The nanobody covers a patch of a DUF2913 family protein from Klebsiella where strands, short helical segments and loops meet. The structures and outcomes described here all come from computational prediction, and none is a measurement of binding.

Target sequence: MLDTFESQTTDQLGYFAWCALVALGLARQEGKATNQVSEHVFISNWLNKAWKDKRFPKSTAPELTGLIKRARAEGIAANLEKVLYALFKKCTRSIIEQSELFRLNFAIDGFKRYGWNTILTTARDWKVLTKCDPSMVEGNALIIDNKSLYSSFNDSGYLLKPLELKVFGDKAFFINLLKRFYLPVVATGDDSVFLLTPERTEYIRNTIIRSKLSDFHSAKIHSNTTLSLSSGIR

Starting nanobody: EVQLLESGGGEVQPGGSLRLSCAASGFTLSDYYMHWYRQAPGKQREWVSTIIGPSLKIYAESVKGRFTISRDNAKNTLYLQMSSLRAEDTAVYYCARSRSGPDDPDVWGQGTLVTVKP

Predicted starting complex, target first:
Amino acid sequence: MLDTFESQTTDQLGYFAWCALVALGLARQEGKATNQVSEHVFISNWLNKAWKDKRFPKSTAPELTGLIKRARAEGIAANLEKVLYALFKKCTRSIIEQSELFRLNFAIDGFKRYGWNTILTTARDWKVLTKCDPSMVEGNALIIDNKSLYSSFNDSGYLLKPLELKVFGDKAFFINLLKRFYLPVVATGDDSVFLLTPERTEYIRNTIIRSKLSDFHSAKIHSNTTLSLSSGIR
Amino acid sequence: EVQLLESGGGEVQPGGSLRLSCAASGFTLSDYYMHWYRQAPGKQREWVSTIIGPSLKIYAESVKGRFTISRDNAKNTLYLQMSSLRAEDTAVYYCARSRSGPDDPDVWGQGTLVTVKP
């Protein structure tokens, strides 16, 4: 599907731009990029090494090689940091500007594609399931109480309070798939229950809504979290 | 006409095995949640197992590891494979169907008797 291919490419470009911006930030902290010239040289070298080492997927090649050509042709006038930040903001806008409910529904479709059973129902209708521990269940399932779903999201689809997600089966896969849609979950005292929290998503969404071209960089979206799209990421 | 017809009940020794079948007619099994229930003499009907979709299987704690629920969509038939049978498994076994969850069956079979005798 063209939508699926296009969505994958956007994620990959966003990750590429993020890695470049993080590398520049680290170089500044280490004193290796202290002015416009040294920053330009650092980013240019980083881009060339990333290309040479085939660090990013083929889908990023047009953008990556275009930036290398631009860096050589324009020097510091290319303003590579601003270009990379705009690219990141554009790619983040396509995913993060969607509501948490939209992204959750998209993730649920993903779970279905991987053979999970997704059950959106009330606790009263599923007394057996709501009382089951993992030992009673075979297979992978994501279960969400409809009453909790309605009370946790506003009419625009933004998450207002933590939402319980009941999970049987491969929990690592569950966590990782939600993470790809920027839906972080936290464990609870119950091994089969996770909480979807609004804090990280709300922060990013508010940052993007308020920012112009450059404000996103100052919103402190600095994360030690690394998404593994390829092995050996710096 | 919507019907569920159980078969395969009988007498078996402790530790033995038995396979129950439930033939469905008038509807497609895969469109519904399918269940096994049982009722021992003088006791309330109790839930045994549920199958949801092709792969999600849920068992009462008392039968987990000994019973396996399954279905064959081409034959429109639900199964319960019972092994390591015990005296307390003696009951009339019913298959049932529901639209929205295991707590609201709308169609029941006539039942099949399973007797586990020493």
């Amino acid at each position: 599907m063209l939508d699926t291919f296009e969505s994958q490419t956007t994620d990959q470009l966003g990750y590429f731009a993020w890695c470049a911006l993080v590398a520049l930030g680290l170089a500044r902290q280490e004193g290796k990029a202290t002015n416009q010239v040294s920053e330009h040289v650092f980013i240019s070298n980083w881009l060339n090494k990333a290309w040479k080492d085939k660090r990013f997927p083929k889908s990023t090649a047009p953008e990556l090689t275009g930036l290398i050509k631009r860096a050589r042709a324009e020097g510091i006038a290319a303003n590579l940091e601003k270009v990379l930040y705009a690219l990141f903001k554009k790619c983040t806008r396509s995913i993060i500007e969607q509501s948490e409910l939209f992204r959750l529904n998209f993730a649920i479709d993903g779970f279905k594609r991987y053979g999970w059973n997704t059950i959106l129902t009330t606790a009263r209708d599923w007394k057996v399931l709501t009382k089951c521990d993992p030992s009673m269940v075979e297979g992978n399932a994501l279960i969400i109480d409809n009453k909790s779903l309605y009370s946790s999201f506003n009419d625009s689809g933004y998450l207002l309070k933590p939402l319980e997600l009941k999970v049987f089966g491969d929990k690592a896969f569950f966590i990782n798939l939600l993470k790809r849609f920027y839906l972080p979950v936290v464990a609870t005292g119950d091994d089969s229950v996770f909480l979807l929290t609004p804090e990280r998503t709300e922060y990013i969404r508010n940052t993007i809504i308020r920012s112009k071209l450059s404000d996103f960089h100052s919103a402190k979206i600095h994360s030690n979290t690394t998404l593994s799209l390829s092995s050996g990421i710096r | 006409e919507v019907q569920l017809l159980e078969s395969g009940g009988g007498e078996v020794q402790p530790g033995g095995s038995l396979r129950l079948s439930c033939a469905a007619s008038g509807f497609t099994l895969s469109d519904y949640y399918m269940h096994w229930y049982r009722q021992a003499p003088g006791k309330q009907r109790e839930w045994v197992s549920t199958i949801i979709g092709p792969s999600l299987k849920i068992y009462a704690e008392s039968v987990k590891g000994r019973f396996t629920i399954s279905r064959d969509n081409a034959k429109n038939t639900l199964y319960l494979q019972m092994s390591s049978l015990r005296a307390e498994d003696t009951a009339v076994y019913y298959c049932a169907r529901s639209r929205s969850g295991p707590d609201d069956p709308d169609v029941w079979g006539q039942g099949t008797l399973v007797t586990v005798k020493p």

Residues are numbered sequentially along each chain, not by an antibody scheme. Each mutant is built on and compared with the baseline, the best nanobody so far.

## Mutant 1: P54→R, Y59→N

In CDR2, P54 has no steady partner, while Y59 forms a backbone-to-backbone hydrogen bond with the target's M136. The mutant is a far poorer predicted binder. It cannot be placed reliably on the target, so its contacts offer no explanation.

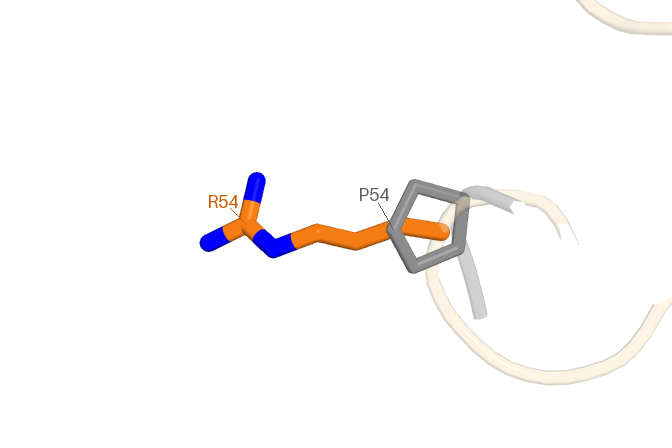
P54→R on the baseline pose, with the old side chain gray and the new orange; target residues, blue in other close-ups, are too distant to appear. In every panel, a dashed line is a polar contact in that particular model; the text counts only contacts that most of the models share.

## Mutant 2: Y33→W, L56→H

Y33 in CDR1 rests against the target's W126, and L56 in CDR2 against its N117, G139 and A141. This pair gives a much poorer predicted binder with no dependable pose. Tryptophan may be too bulky, or histidine too polar.

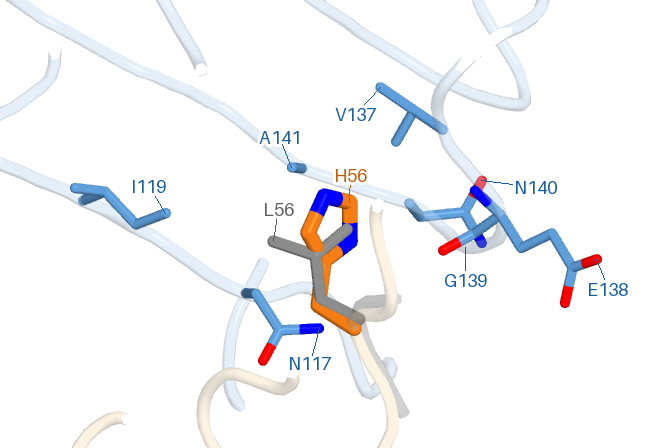
L56→H on the baseline pose, near target N117, G139 and A141.

## Mutant 3: I52→L, K57→L

In CDR2, I52 touches the target's W126, while K57 lies against its E138, their backbones hydrogen-bonded. Predicted binding is far poorer, and the pose uncertain. Leucine could keep the backbone bond, so lost attraction to the glutamate or an altered shape at 52 is a likelier cause.

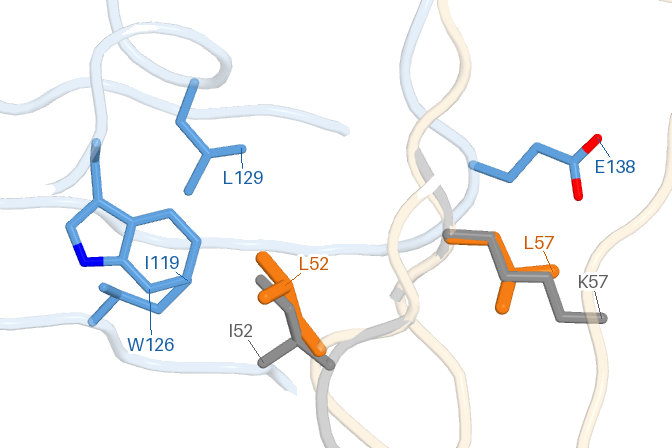
K57→L and I52→L on the baseline pose, with target W126 and E138.

## Mutant 4: S55→R, L56→N

S55 hydrogen-bonds to the target's N117, which L56 also touches. The result is a far poorer predicted binder with no clear placement. Arginine may not fit where serine did, and asparagine gives up leucine's nonpolar surface.

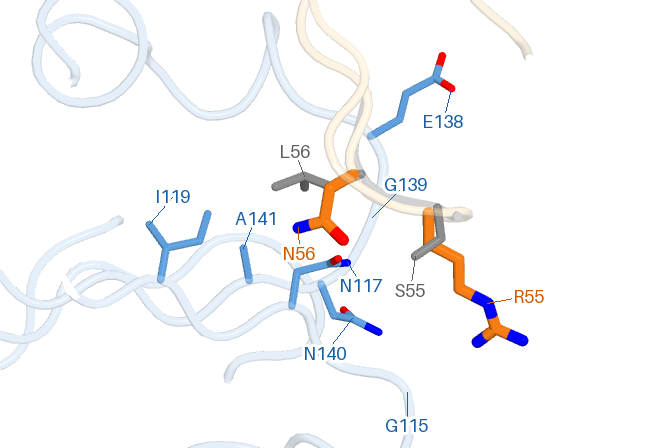
L56→N and S55→R on the baseline pose, around target N117, G139 and A141.

## Mutant 5: I52→L, G53→T

I52 contacts the target's W126, and G53 grazes its N117. Changing both makes a much poorer predicted binder, without a trustworthy pose. I52→L is shared with mutant 3 and is therefore suspect, although threonine could also restrict a turn that glycine allows.

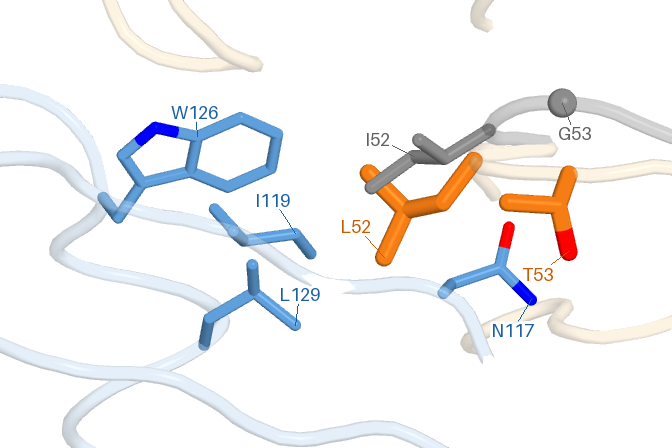
I52→L and G53→T on the baseline pose, beside target N117, I119 and W126.

## Mutant 6: L56→V, P102→A

L56 meets the target's N117, G139 and A141, while P102 in CDR3 leans on its W126 and V128. The mutant is a far poorer predicted binder. No reliable pose emerges, perhaps because the two smaller side chains bury too little surface.

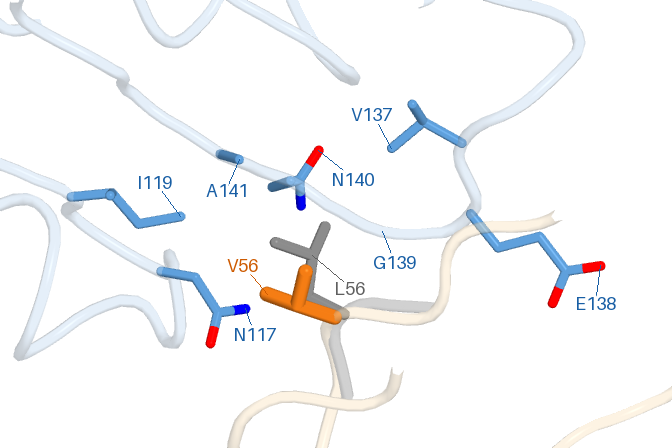
L56→V on the baseline pose, facing target N117, I119 and A141.

## Mutant 7: Y33→I, S55→Q

Y33 lies against the target's W126, and S55 bonds to its N117. Predicted binding is much poorer, and the placement doubtful. The missing aromatic ring or glutamine's longer reach could be responsible.

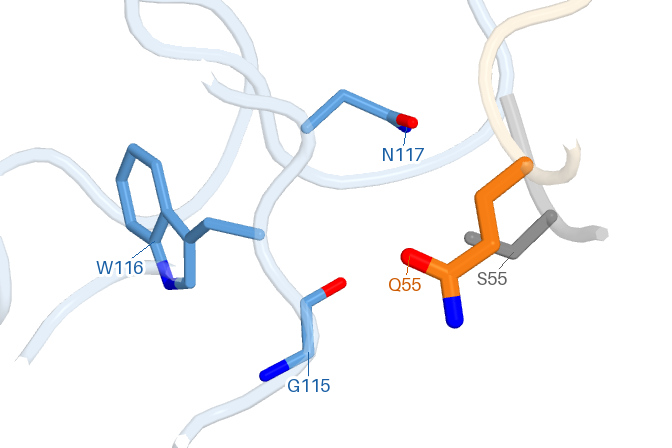
S55→Q beside target G115, W116 and N117.

## Mutant 8: G53→E, G101→E

Both glycines only brush the target, G53 at N117 and G101 at D125 and W126. The glutamates yield a far poorer predicted binder that lacks a settled pose. They may crowd the loops, and E101 could be repelled by the target's D125.

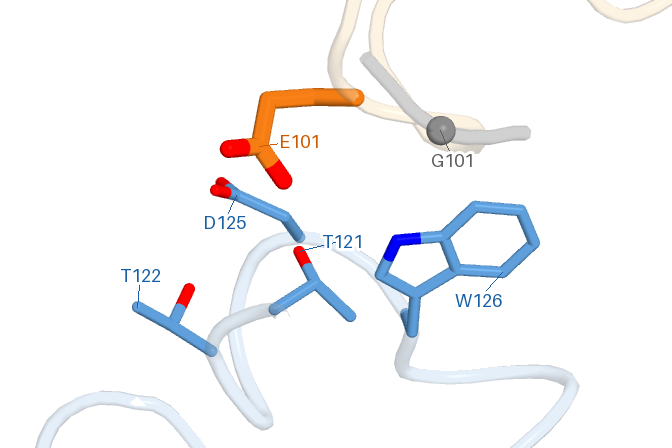
G101→E on the baseline pose, near target T121, T122, D125 and W126.

## Mutant 9: Y33→M, I58→L

Y33 and I58 touch the target's W126 and L129, respectively. This is a much poorer predicted binder, with no convincing pose, so the starting design remains the baseline. All three replacements of Y33 accompany large losses, suggesting a preference for tyrosine, though none is tested alone.

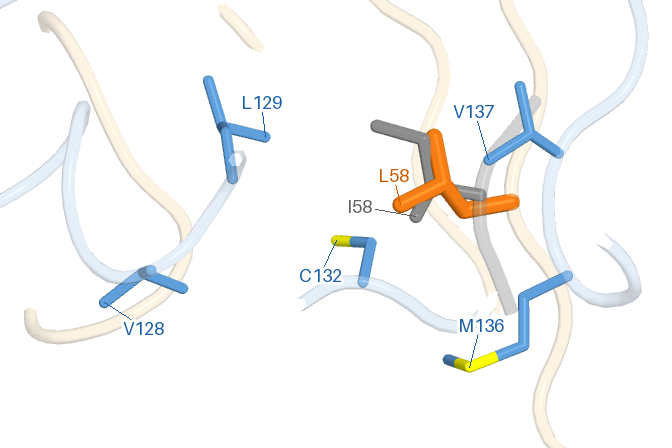
I58→L among target V128, L129, C132 and M136.

## Mutant 10: L56→F, P102→L

L56 sits against the target's N117, G139 and A141, and P102 against its W126 and V128. The mutant is a better predicted binder, and both substitutions enter the baseline.

F56 keeps the target's N117 and A141, adds a backbone hydrogen bond to the former, and reaches its I119, V137, I143 and F168. L102 lies against the target's D125, V128 and L129, with a backbone hydrogen bond to D125. Elsewhere, I52 now meets target I119, and D103 approaches the like-charged target D125. The larger side chains probably cover the two nonpolar patches more fully, but their contributions cannot be separated.

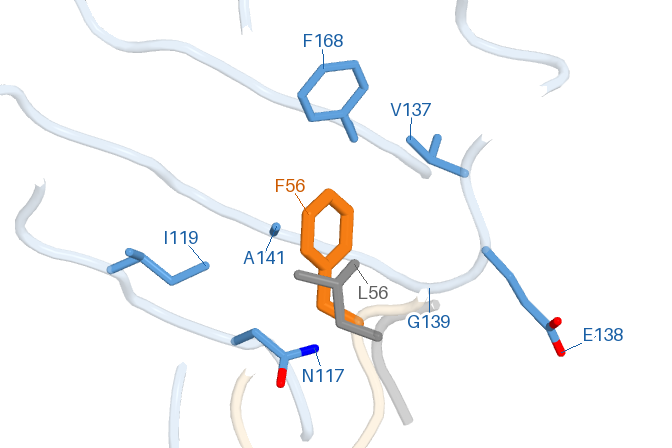
L56→F with target N117, I119, V137, A141 and F168.

## Mutant 11: S55→G, F56→L

Both residues hydrogen-bond to the target's N117, and F56 also occupies the adjoining hydrophobic patch. Replacing them produces a far poorer predicted binder that cannot be positioned with confidence. This fits a role for the ring, although glycine also removes a hydroxyl and may loosen CDR2.

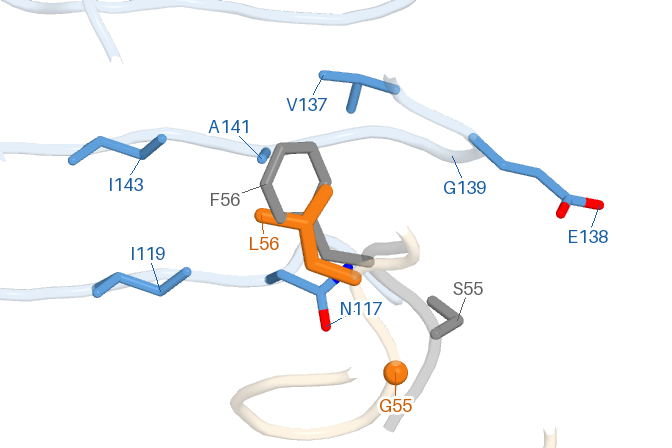
F56→L and S55→G near target N117, I119, V137 and I143.

## Mutant 12: G101→S, D103→Q

G101 skims the target's D125, while D103 forms a salt bridge with its R124 but lies near the negative D125. A better predicted binder results and becomes the baseline. S101 still makes only slight contact, whereas Q103 rests on the target's R124 and hydrogen-bonds to its D125. Exchanging repulsion for a hydrogen bond plausibly outweighs the lost salt bridge.

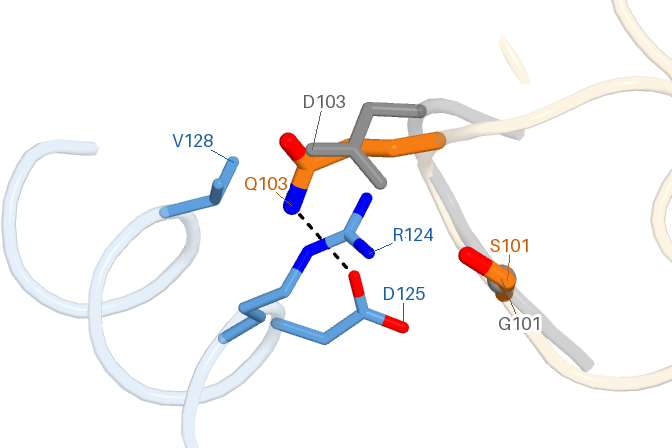
D103→Q and G101→S by target R124, D125 and V128, with the old binder laid onto the new pose.

## Mutant 13: I52→Y, Q103→N

I52 touches the target's I119, and Q103 engages its R124 and D125. The mutant is a far poorer predicted binder. Both new residues keep those partners, so their own contacts do not explain the drop. I58 gains target C132 while F56 loses target F168, hinting that the bulky tyrosine may shift CDR2.

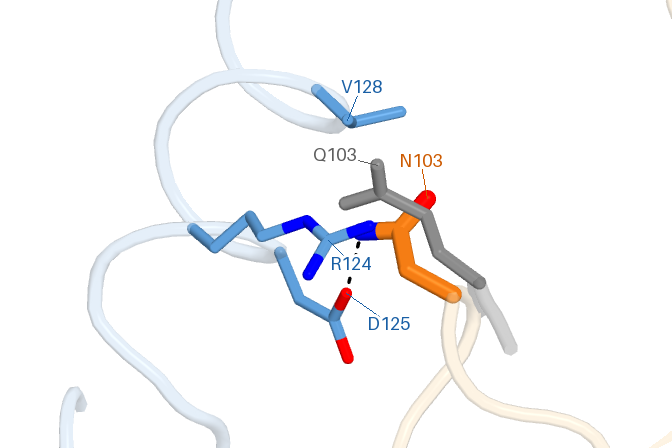
Q103→N beside target R124, D125 and V128.

## Mutant 14: Y59→N, P105→I

Y59 pairs with the backbone of the target's M136, and P105 in CDR3 has no lasting contact. Together the substitutions make a better predicted binder, and both are carried forward. N59 preserves the backbone bond, I105 finds no steady partner, and framework K64 gains a hydrogen bond to target S135, so the benefit may be indirect. Y59→N also occurs in mutant 1, whose loss may therefore reflect P54→R or the different baseline.

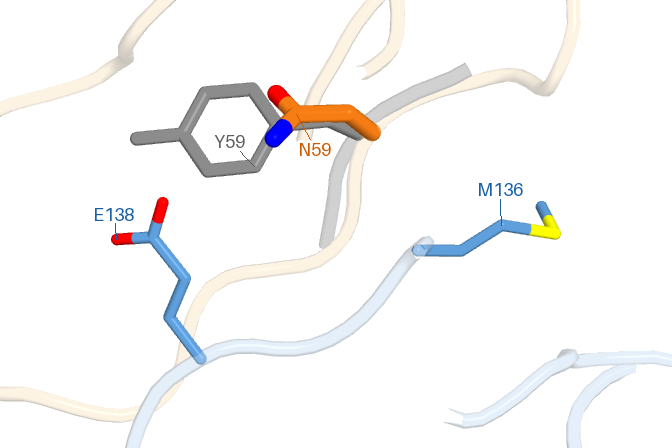
Y59→N next to target M136 and E138.

## Mutant 15: N59→W, S101→K

N59 holds the backbone bond to the target's M136, and S101 lightly touches its R124 and D125. Predicted binding is poorer. Yet W59 keeps the bond and spreads over target M136, V137 and E138, I58 gains target V137, and K101 still grazes target D125. The added contacts do not explain the loss; tryptophan's bulk or lysine's charge near the target's R124 may carry a cost.

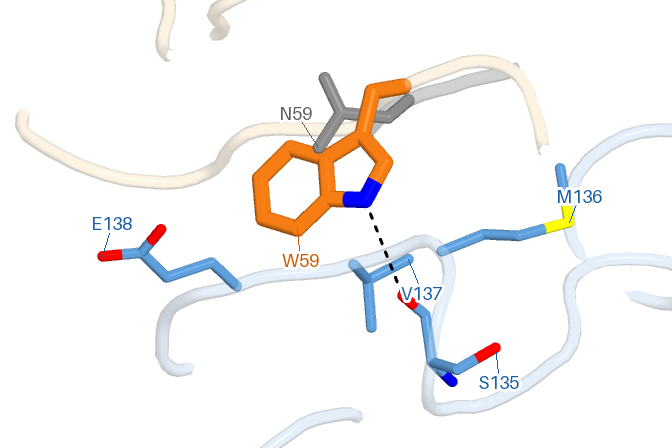
N59→W alongside target S135, M136, V137 and E138.

## Mutant 16: S100→T, Q103→D

S100 scarcely reaches the target's D125, while Q103 bonds to that residue and lies against target R124. The mutant is a poorer predicted binder, and the baseline stands. T100 remains marginal, and S55 gains a backbone hydrogen bond to target N117. D103 restores both the salt bridge to target R124 and the unfavorable approach to target D125, supporting the inference from mutant 12 that glutamine suits this spot better.

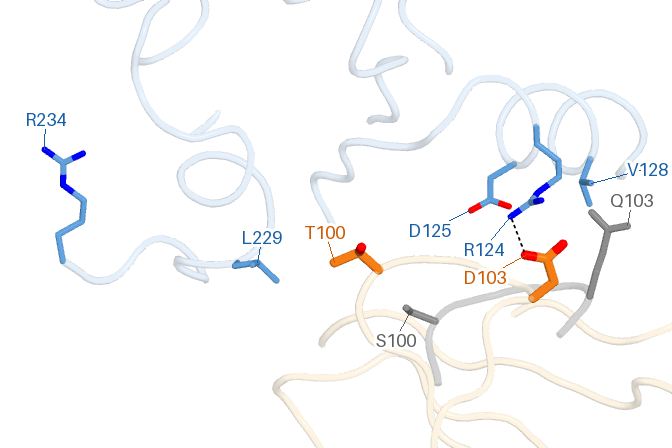
Q103→D and S100→T near target R124, D125 and V128.

## The final design and the target's preferences

Mutant 14 is the best design overall, carrying L56→F, Y59→N, G101→S, P102→L, D103→Q and P105→I. It is a far better predicted binder than the start, although its interface is modelled with only moderate confidence.

Final sequence: EVQLLESGGGEVQPGGSLRLSCAASGFTLSDYYMHWYRQAPGKQREWVSTIIGPSFKINAESVKGRFTISRDNAKNTLYLQMSSLRAEDTAVYYCARSRSSLQDIDVWGQGTLVTVKP

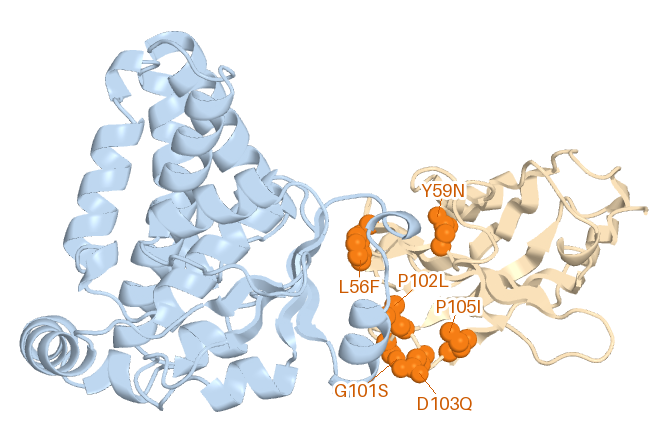
The final complex, with the target pale blue, the binder pale orange and the substituted side chains as orange spheres.

The predictions favor two hydrophobic anchors, introduced together: phenylalanine at binder position 56, against the target's I119, V137, A141, I143 and F168, and leucine at 102, against its V128 and L129. Binder positions 57 and 59 pair with the backbone of target E138 and M136, which needs no large side chain at 59, and binder K64 bonds to target S135. At the target's charged R124 and D125, neutral glutamine appears preferable at 103, while binder D104 supplies the salt bridge to R124.

Because every mutant changes two residues, what to avoid is also an inference. The predictions disfavor smaller or polar residues at 56, charged residues at 101 and aspartate at 103, and they favor leaving the binder's Y33, I52, G53 and S55 unchanged.